User: The target is UPF0178 protein AC622_05295, from Bacillaceae.

Target sequence: MRDVEIQKKSHLTVYVDADACPVKTEVQQVCEPYDVNIKFVAAYTNTTNRYPDVSWVWVEPGRDSADFYILNHVKSGDIVVTEDLGLAAGCLAKAAYVVTSRGKEIKDSEIDLFLETRHLHANARRSGKYEKGPKKIKMIDKSAFTETMKKILSKIEGF

Starting binder: DFDGFSIEELYEILEFLFSMLRFLGRLLQSPDSGLSPEERRIVQEIFKALYRMYRRARERLEEMEEEEEEEEEQQ

Computed backbone of the complex, before any changes:
């Protein structure tokens, strides 16, 4: 009974810029069976009563405050949910995992490929979407996100 | 080559490099950037170079912080 070495698994944190993330519910759901910390980072001007069981981090309003918080606190093995290339680069340099809200894992060895595929046409064709404006998250995107997160969480935790 | 910097200086360097990475990354991700294909390639190469510098500075900072912690424990 004392083989509950669960404490070895409890230091992993999933960071989310909550003001920009369209998959907050999916983060919470996919992480539930894993013993991980979830931190939603948001400007204190955007306080909310939604997601009361998540650990909230309130930062100064401003263009980059959430990104600086995440970069300064992320550790090796943590997970960051972001589309931002600069934050992704910084977090990858700290040996964190980076996942987009559409389920793409950005790896250090693939940063050149990710740079090539960020132009509008490649994104539209790859997603099967023909929309030019802001693209809404679809159920297939949410499923891809959940699947990618499960693969990462299962590998790290040895669950 | 970050051997000559203090821990405080490395933090300042990392902040600067991160700000540049974010600026260039957002430029590359913006549909309205106005970059020609040639300009985009140049910005991508600069981004990659800054990323390599950021990684090296980060590694050096972590080495120095580990050395400082070990010295404190031995005292």
């Amino acid at each position: 009974m004392r083989d509950v070495e669960i404490q070895k698994k409890s230091h992993l944190t999933v960071y989310v810029d909550a003001d920009a993330c369209p998959v907050k519910t999916e983060v919470q759901q996919v992480c539930e069976p894993y013993d991980v910390n979830i931190k939603f980072v948001a400007a204190y001007t955007n306080t909310t009563n939604r997601y009361p069981d998540v650990s909230w981090v309130w930062v100064e309003p401003g263009r980059d405050s959430a990104d600086f918080y995440i970069l300064n606190h992320v550790k090796s093995g943590d997970i960051v949910v972001t589309e931002d290339l600069g934050l992704a680069a910084g977090c990858l340099a700290k040996a964190a995992y980076v996942v987009t809200s559409r389920g793409k894992e950005i790896k250090d060895s693939e940063i050149d490929l990710f740079l090539e595929t960020r132009h509008l046409h490649a994104n539209a064709r790859r997603s099967g979407k023909y929309e030019k404006g802001p693209k809404k998250i679809k159920m297939i995107d949410k499923s891809a996100f959940t699947e990618t997160m499960k693969k990462i969480l299962s590998k790290i935790e040895g669950f | 080559d970050f051997d000559g910097f203090s821990i405080e200086e490395l933090y300042e360097i990392l902040e600067f490099l991160f700000s540049m990475l974010r600026f260039l990354g957002r430029l590359l991700q913006s549909p309205d950037s106005g970059l020609s294909p040639e300009e985009r390639r140049i910005v991508q190469e600069i981004f990659k170079a800054l990323y390599r510098m950021y990684r090296r500075a980060r590694e050096r900072l972590e080495e120095m912080e580990e050395e400082e912690e070990e010295e404190e424990e031995q005292q």

Reply: None of the binders here has been made or tested, so all structures and binding effects are predictions.

User: The first step is R22M, in the binder's first helix. What does it do?

Reply: Binder Arg22 lies against the target's Asp64 and Asp67 and forms salt bridges with both. With methionine, predicted affinity increases, and this design becomes the parent. Met22 gives up the salt bridges, stays against Asp67, and reaches target Asp84, Gly86 and Leu87. Despite the acidic surroundings, covering the nonpolar surface at Gly86 and Leu87 seems to be worth more than pairing charges.

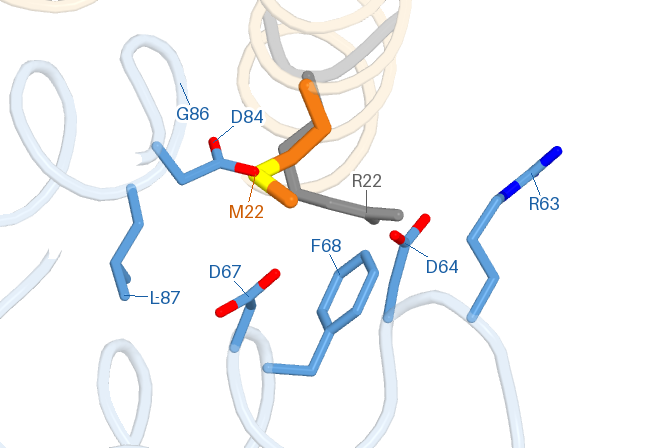
R22M, with the old side chain in gray, the new one in orange, and target residues in blue, including Asp64, Asp67, Asp84, Gly86 and Leu87. Dashes in these pictures mark polar contacts in a single prediction; the discussion ignores those that don't recur across predictions.

User: What about R58G, in the second helix?

Reply: Binder Arg58 rests against target Ala93 and Lys94, putting two positive charges close together. The predicted effect is neutral, so the parent stays. Gly58 has no lasting contact with the target. Any relief from charge repulsion may be offset by the lost packing and by glycine's tendency to loosen a helix.

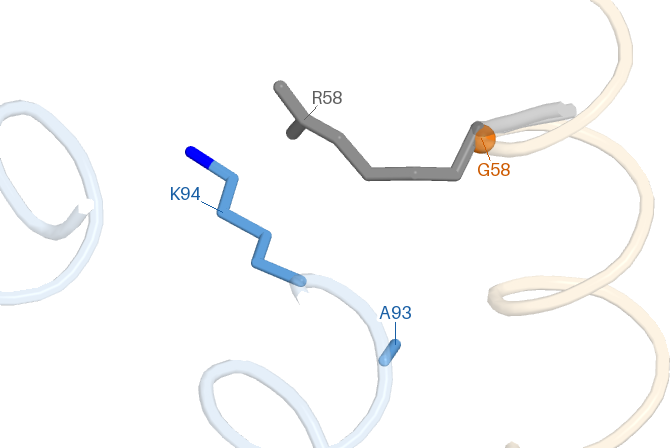
R58G, with target Ala93 and Lys94.

User: How does F47H fare?

Reply: Phe47, in the binder's second helix, sits against target Leu85, Gly86 and Leu115. Predicted affinity decreases sharply, and the change is dropped. The His47 design cannot be placed on the target with confidence, so its contacts are unknown. Probably this leucine-lined patch needs a hydrophobic partner, and histidine's smaller, polar ring is a poor substitute.

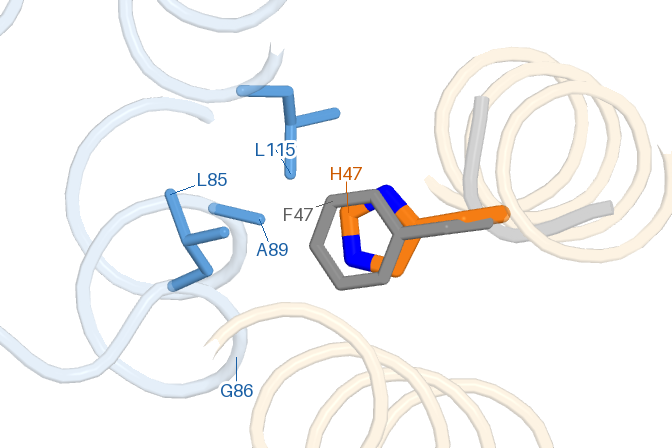
F47H, with target Leu85, Gly86, Ala89 and Leu115.

User: What happens with R58Y?

Reply: The parent still has Arg58, touching target Ala93 and the like-charged Lys94. The predicted effect is positive, and Tyr58 is carried forward with Met22. The tyrosine lies against Lys94. Since glycine removes the charge without a benefit, the likely advantage is an uncharged ring that keeps contact with the lysine's long side chain and also suits a helix better than glycine does.

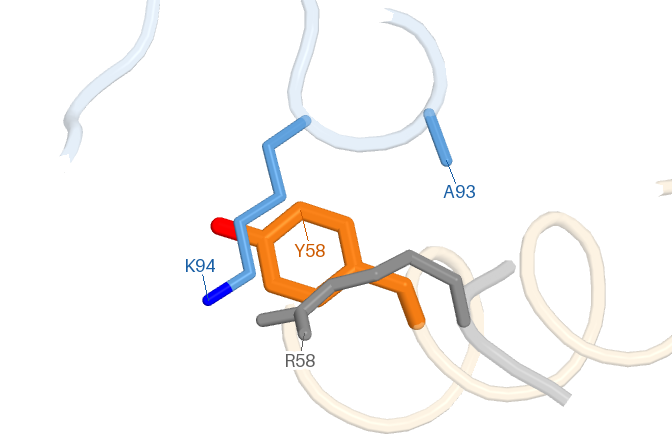
R58Y, with target Ala93 and Lys94.

User: And M22N?

Reply: Binder Met22 touches target Asp67, Asp84, Gly86 and Leu87. Here predicted affinity decreases, so methionine stays. Asn22 forms a hydrogen bond to target Asp64 but loses the methionine's packing, while binder Phe18 picks up a contact with target Gly86. As the comparison with arginine suggests, a polar bond here seems a poor trade for nonpolar contact.

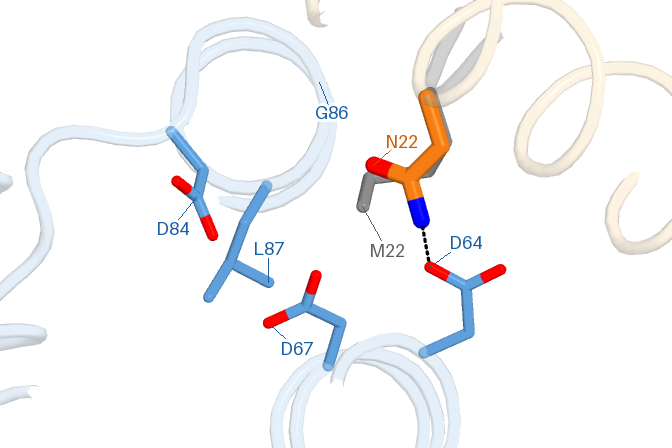
M22N, with target Asp64, Asp67, Asp84, Gly86 and Leu87.

User: What does M22L do at the same position?

Reply: It again replaces the methionine lying against target Asp67, Asp84, Gly86 and Leu87. Predicted affinity increases, and the new parent carries Leu22 and Tyr58. Leucine keeps Asp67, Gly86 and Leu87, lets go of Asp84, and adds target Asp64 and Phe68. Its branched shape probably fits the hydrophobic surface between Phe68 and Leu87 more snugly, and it has less flexibility to lose on binding.

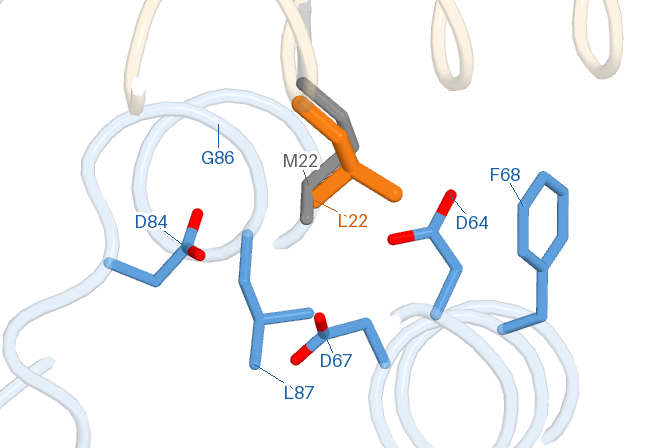
M22L, with target Asp64, Asp67, Phe68, Asp84, Gly86 and Leu87.

User: What comes of F18H, one helical turn away?

Reply: Binder Phe18 nestles against target Asp67, Phe68, Leu71 and Leu87. The predicted effect is strongly negative, and the parent keeps Phe18. His18 still touches Phe68 and Leu71, and it contacts and hydrogen bonds to target Asn72, but it leaves Asp67 and Leu87. Elsewhere, binder Leu22, Leu28 and Gln29 gain contacts with target Leu71, Leu85 and Asp84, respectively. The binder appears to shift, and the new contacts apparently cannot replace a nonpolar ring seated against Leu87.

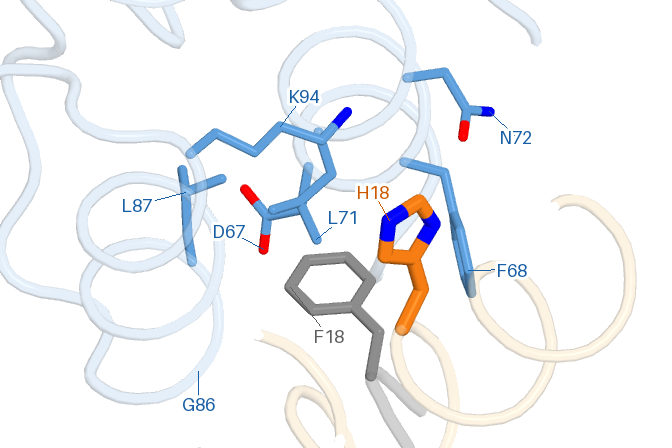
F18H, with nearby target residues including Asp67, Phe68, Leu71, Asn72 and Leu87.

User: How about S30D?

Reply: Ser30 is in the loop between the binder's helices and makes no consistent contact with the target. Predicted affinity is essentially unchanged, and the parent stays. Asp30 does not engage the target either, so its negative charge presumably finds nothing there to attract or repel.

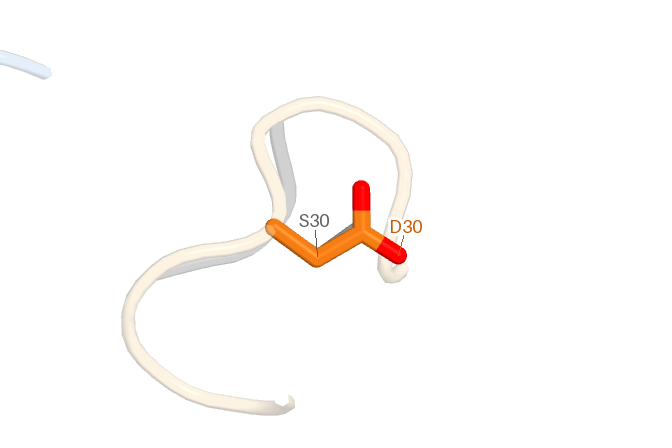
S30D, with no target residue near enough to be drawn.

User: What is the result of F23R?

Reply: Phe23 belongs to the binder's first helix but has no stable contact with the target. The predicted effect is neutral, and the change is not kept. Arg23 also stays clear. Neighbors in a helix point in different directions, which probably explains why position 22 is sensitive while position 23 accepts such a different side chain.

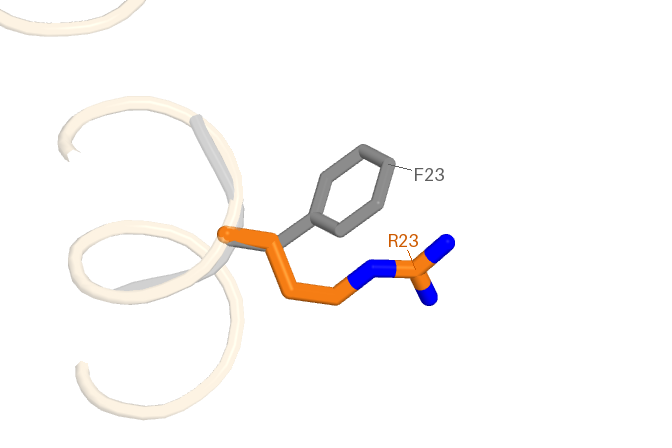
F23R, with no target residue within drawing range.

User: What about Y51F, in the second helix?

Reply: Binder Tyr51 touches target Ala89 and Ile111 and hydrogen bonds to target Asp108. Predicted affinity holds about level, so Tyr51 remains. Phe51 loses the hydrogen bond and sits against Ala89 and Ala93, away from Ile111. Binder Lys48 gains a salt bridge with target Asp112, while binder Leu22 loses touch with target Leu87. The hydroxyl looks dispensable, though these other shifts could mask a small contribution.

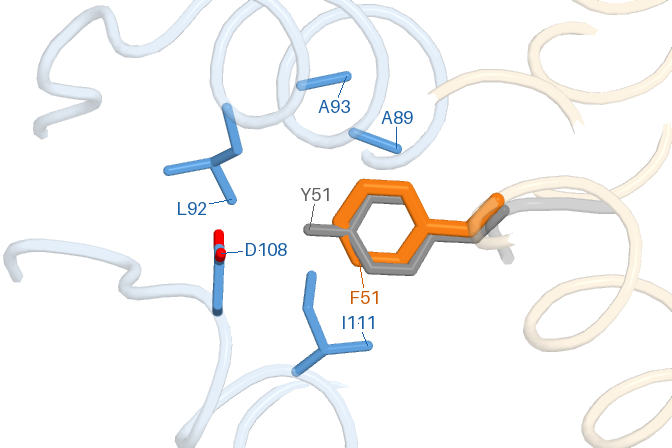
Y51F, with target Ala89, Leu92, Ala93, Asp108 and Ile111.

User: And E71R?

Reply: Glu71, near the end of the binder's second helix, makes no lasting target contact. Reversing its charge leaves predicted affinity much the same, and the parent stands. Arg71 is likewise out of contact. The bridge from binder Lys48 to target Asp112 appears again, and binder Phe47 loses contact with target Leu115. Such distant shifts may just be variation between predicted structures.

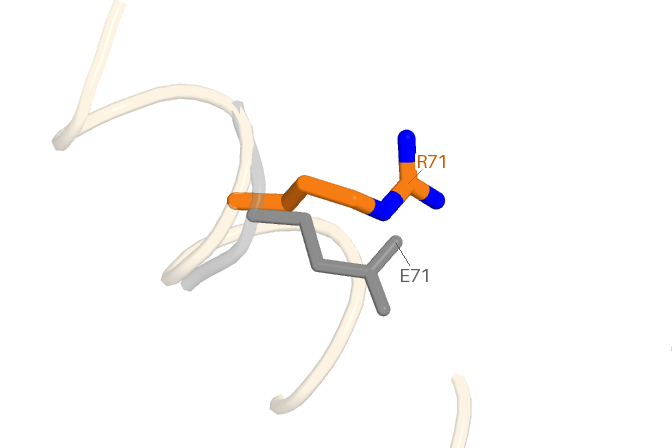
E71R, with no target residue close enough to show.

User: What does D32H do?

Reply: Asp32 sits in the binder's loop without any regular target partner. The predicted effect is negligible, so the change is left out. His32 finds no regular partner either. Binder Lys48 again pairs with target Asp112, and a bridge that comes with such unrelated changes probably owes little to any of them.

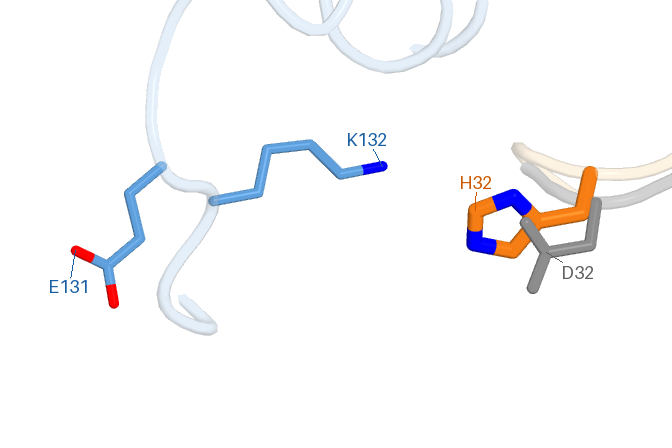
D32H, with target Glu131 and Lys132.

User: How does R55K compare with the parent?

Reply: Arg55, in the binder's second helix, touches target Ala93 and forms a salt bridge with target Asp108. Predicted affinity hardly moves, and Arg55 is retained. Lys55 preserves both interactions, suggesting that either long, positive side chain can serve. The bridge from binder Lys48 to target Asp112 recurs, while binder Phe47 and Tyr54 lose contact with target Leu115 and Gly90, respectively.

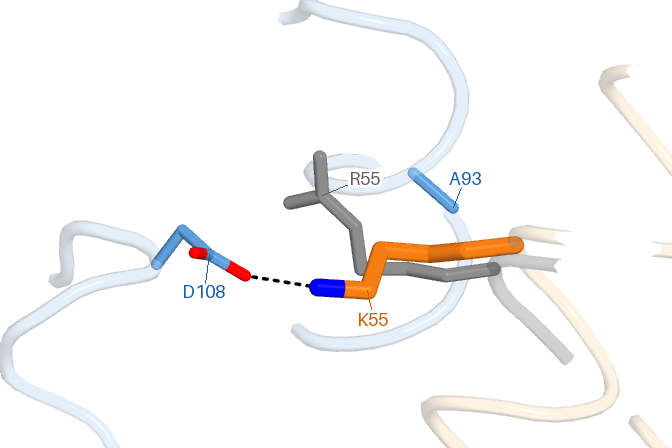
R55K, with target Ala93 and Asp108.

User: What happens with F18L?

Reply: This replaces the binder ring that meets target Asp67, Phe68, Leu71 and Leu87. Predicted affinity decreases steeply, and the change is discarded. Leu18 holds on to Leu71 alone. Being hydrophobic is apparently not enough here: leucine seems to lack the reach and broad, flat face needed to span the patch.

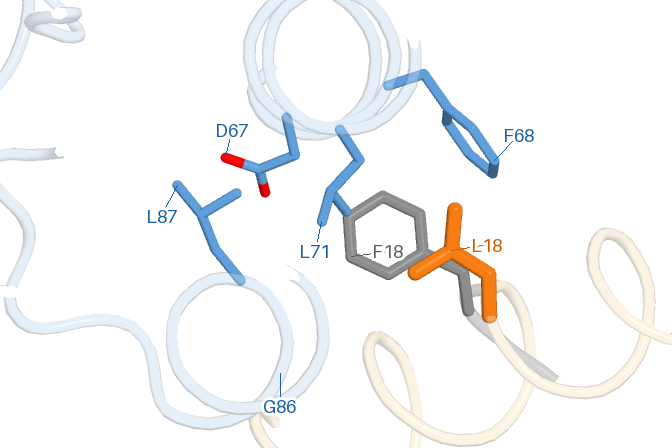
F18L, with target Asp67, Phe68, Leu71, Gly86 and Leu87.

User: What about R40E, in the second helix?

Reply: Binder Arg40 only grazes target His119 and Asn123. The predicted effect is neutral, and the parent is unchanged. Glu40 forms a hydrogen bond to His119 and a salt bridge with target Arg126, and binder Lys48 pairs with target Asp112. The new bonds bring no clear benefit, perhaps because water competes well for polar groups at the rim of an interface.

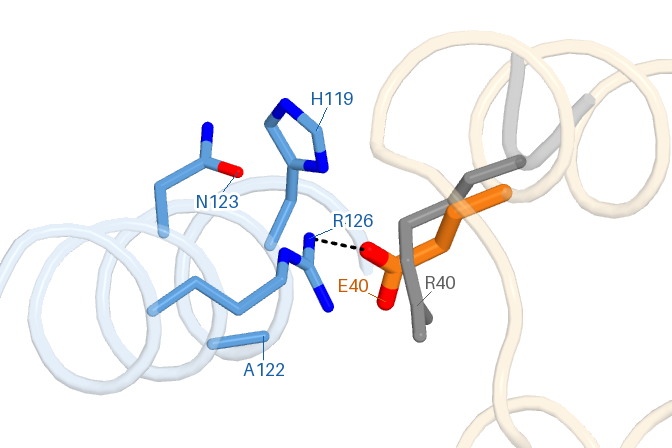
R40E, with target His119, Ala122, Asn123 and Arg126.

User: And F18Y?

Reply: This adds a hydroxyl to the binder ring lying against target Asp67, Phe68, Leu71 and Leu87. The predicted effect is strongly negative, so Phe18 stays. Tyr18 keeps all those contacts and adds a hydrogen bond to the backbone of Asp67, while binder Leu22 loses target Leu87. The contacts alone do not explain so large a drop. The hydroxyl may be costly to bury, or may crowd the site enough to unseat Leu22.

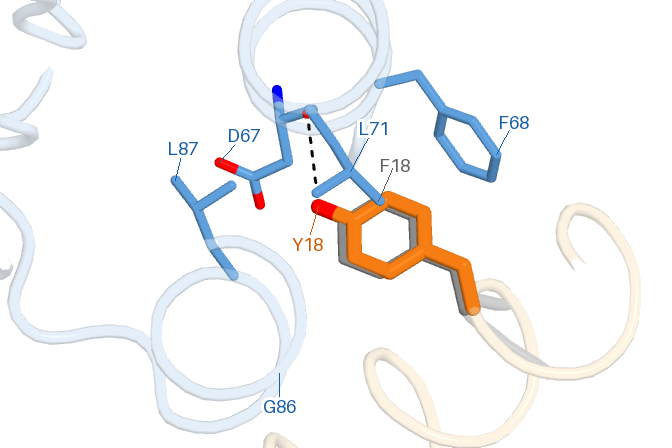
F18Y, with target Asp67, Phe68, Leu71, Gly86 and Leu87.

User: What is the effect of E66D?

Reply: Glu66 lies far along the binder's second helix, with no persistent target contact. Predicted affinity stays about the same, and the change is not adopted. Asp66 keeps the charge and also makes no stable contact, so the shorter side chain probably makes little difference to the target.

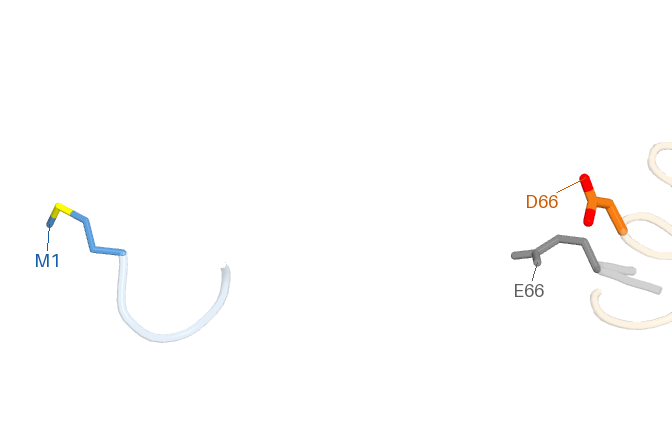
E66D, with target Met1.

User: Which design is best overall, and what does this target want from a binder?

Reply: The best design differs from the start by R22L, reached through methionine, and R58Y. Its predicted affinity is far higher than the starting binder's, and its interface is modelled with confidence.

Final binder: DFDGFSIEELYEILEFLFSMLLFLGRLLQSPDSGLSPEERRIVQEIFKALYRMYRRAYERLEEMEEEEEEEEEQQ

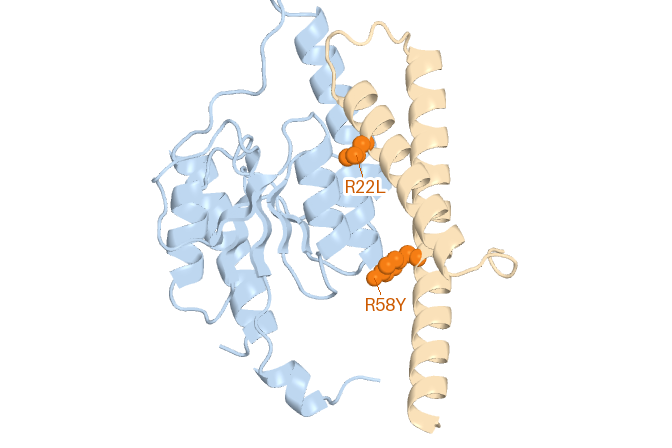
The whole final complex, with the target in pale blue, the binder in pale orange, and the side chains that differ from the start as orange spheres.

The predictions favor nonpolar side chains of the right shape at binder positions 18, 22 and 47. Position 18 prefers phenylalanine, against target Phe68, Leu71 and Leu87, over histidine, leucine and even tyrosine. Position 22 does best with leucine, then methionine, covering target Gly86 and Leu87. At position 47, phenylalanine against target Leu85 and Leu115 far outperforms histidine, the only alternative tried.

Further along the second helix, the predictions favor tyrosine at binder position 58, beside target Lys94. They accept either tyrosine or phenylalanine at 51, near target Ala89, and either arginine or lysine at 55, facing target Asp108. Binder Arg26 also forms salt bridges with target Asp64, Asp67 and Asp84, Gln29 hydrogen bonds to the backbone of target Glu83, and Tyr54 touches target Leu71, Gly90 and Ala93, but no step tests their importance.

The predictions argue against polar groups at binder positions 18, 22 and 47, even where they gain a hydrogen bond or salt bridge, and against a smaller side chain at 18. Added polar bonds from position 40, and the changes tried outside the interface at 23, 30, 32, 66 and 71, offer no clear predicted gain.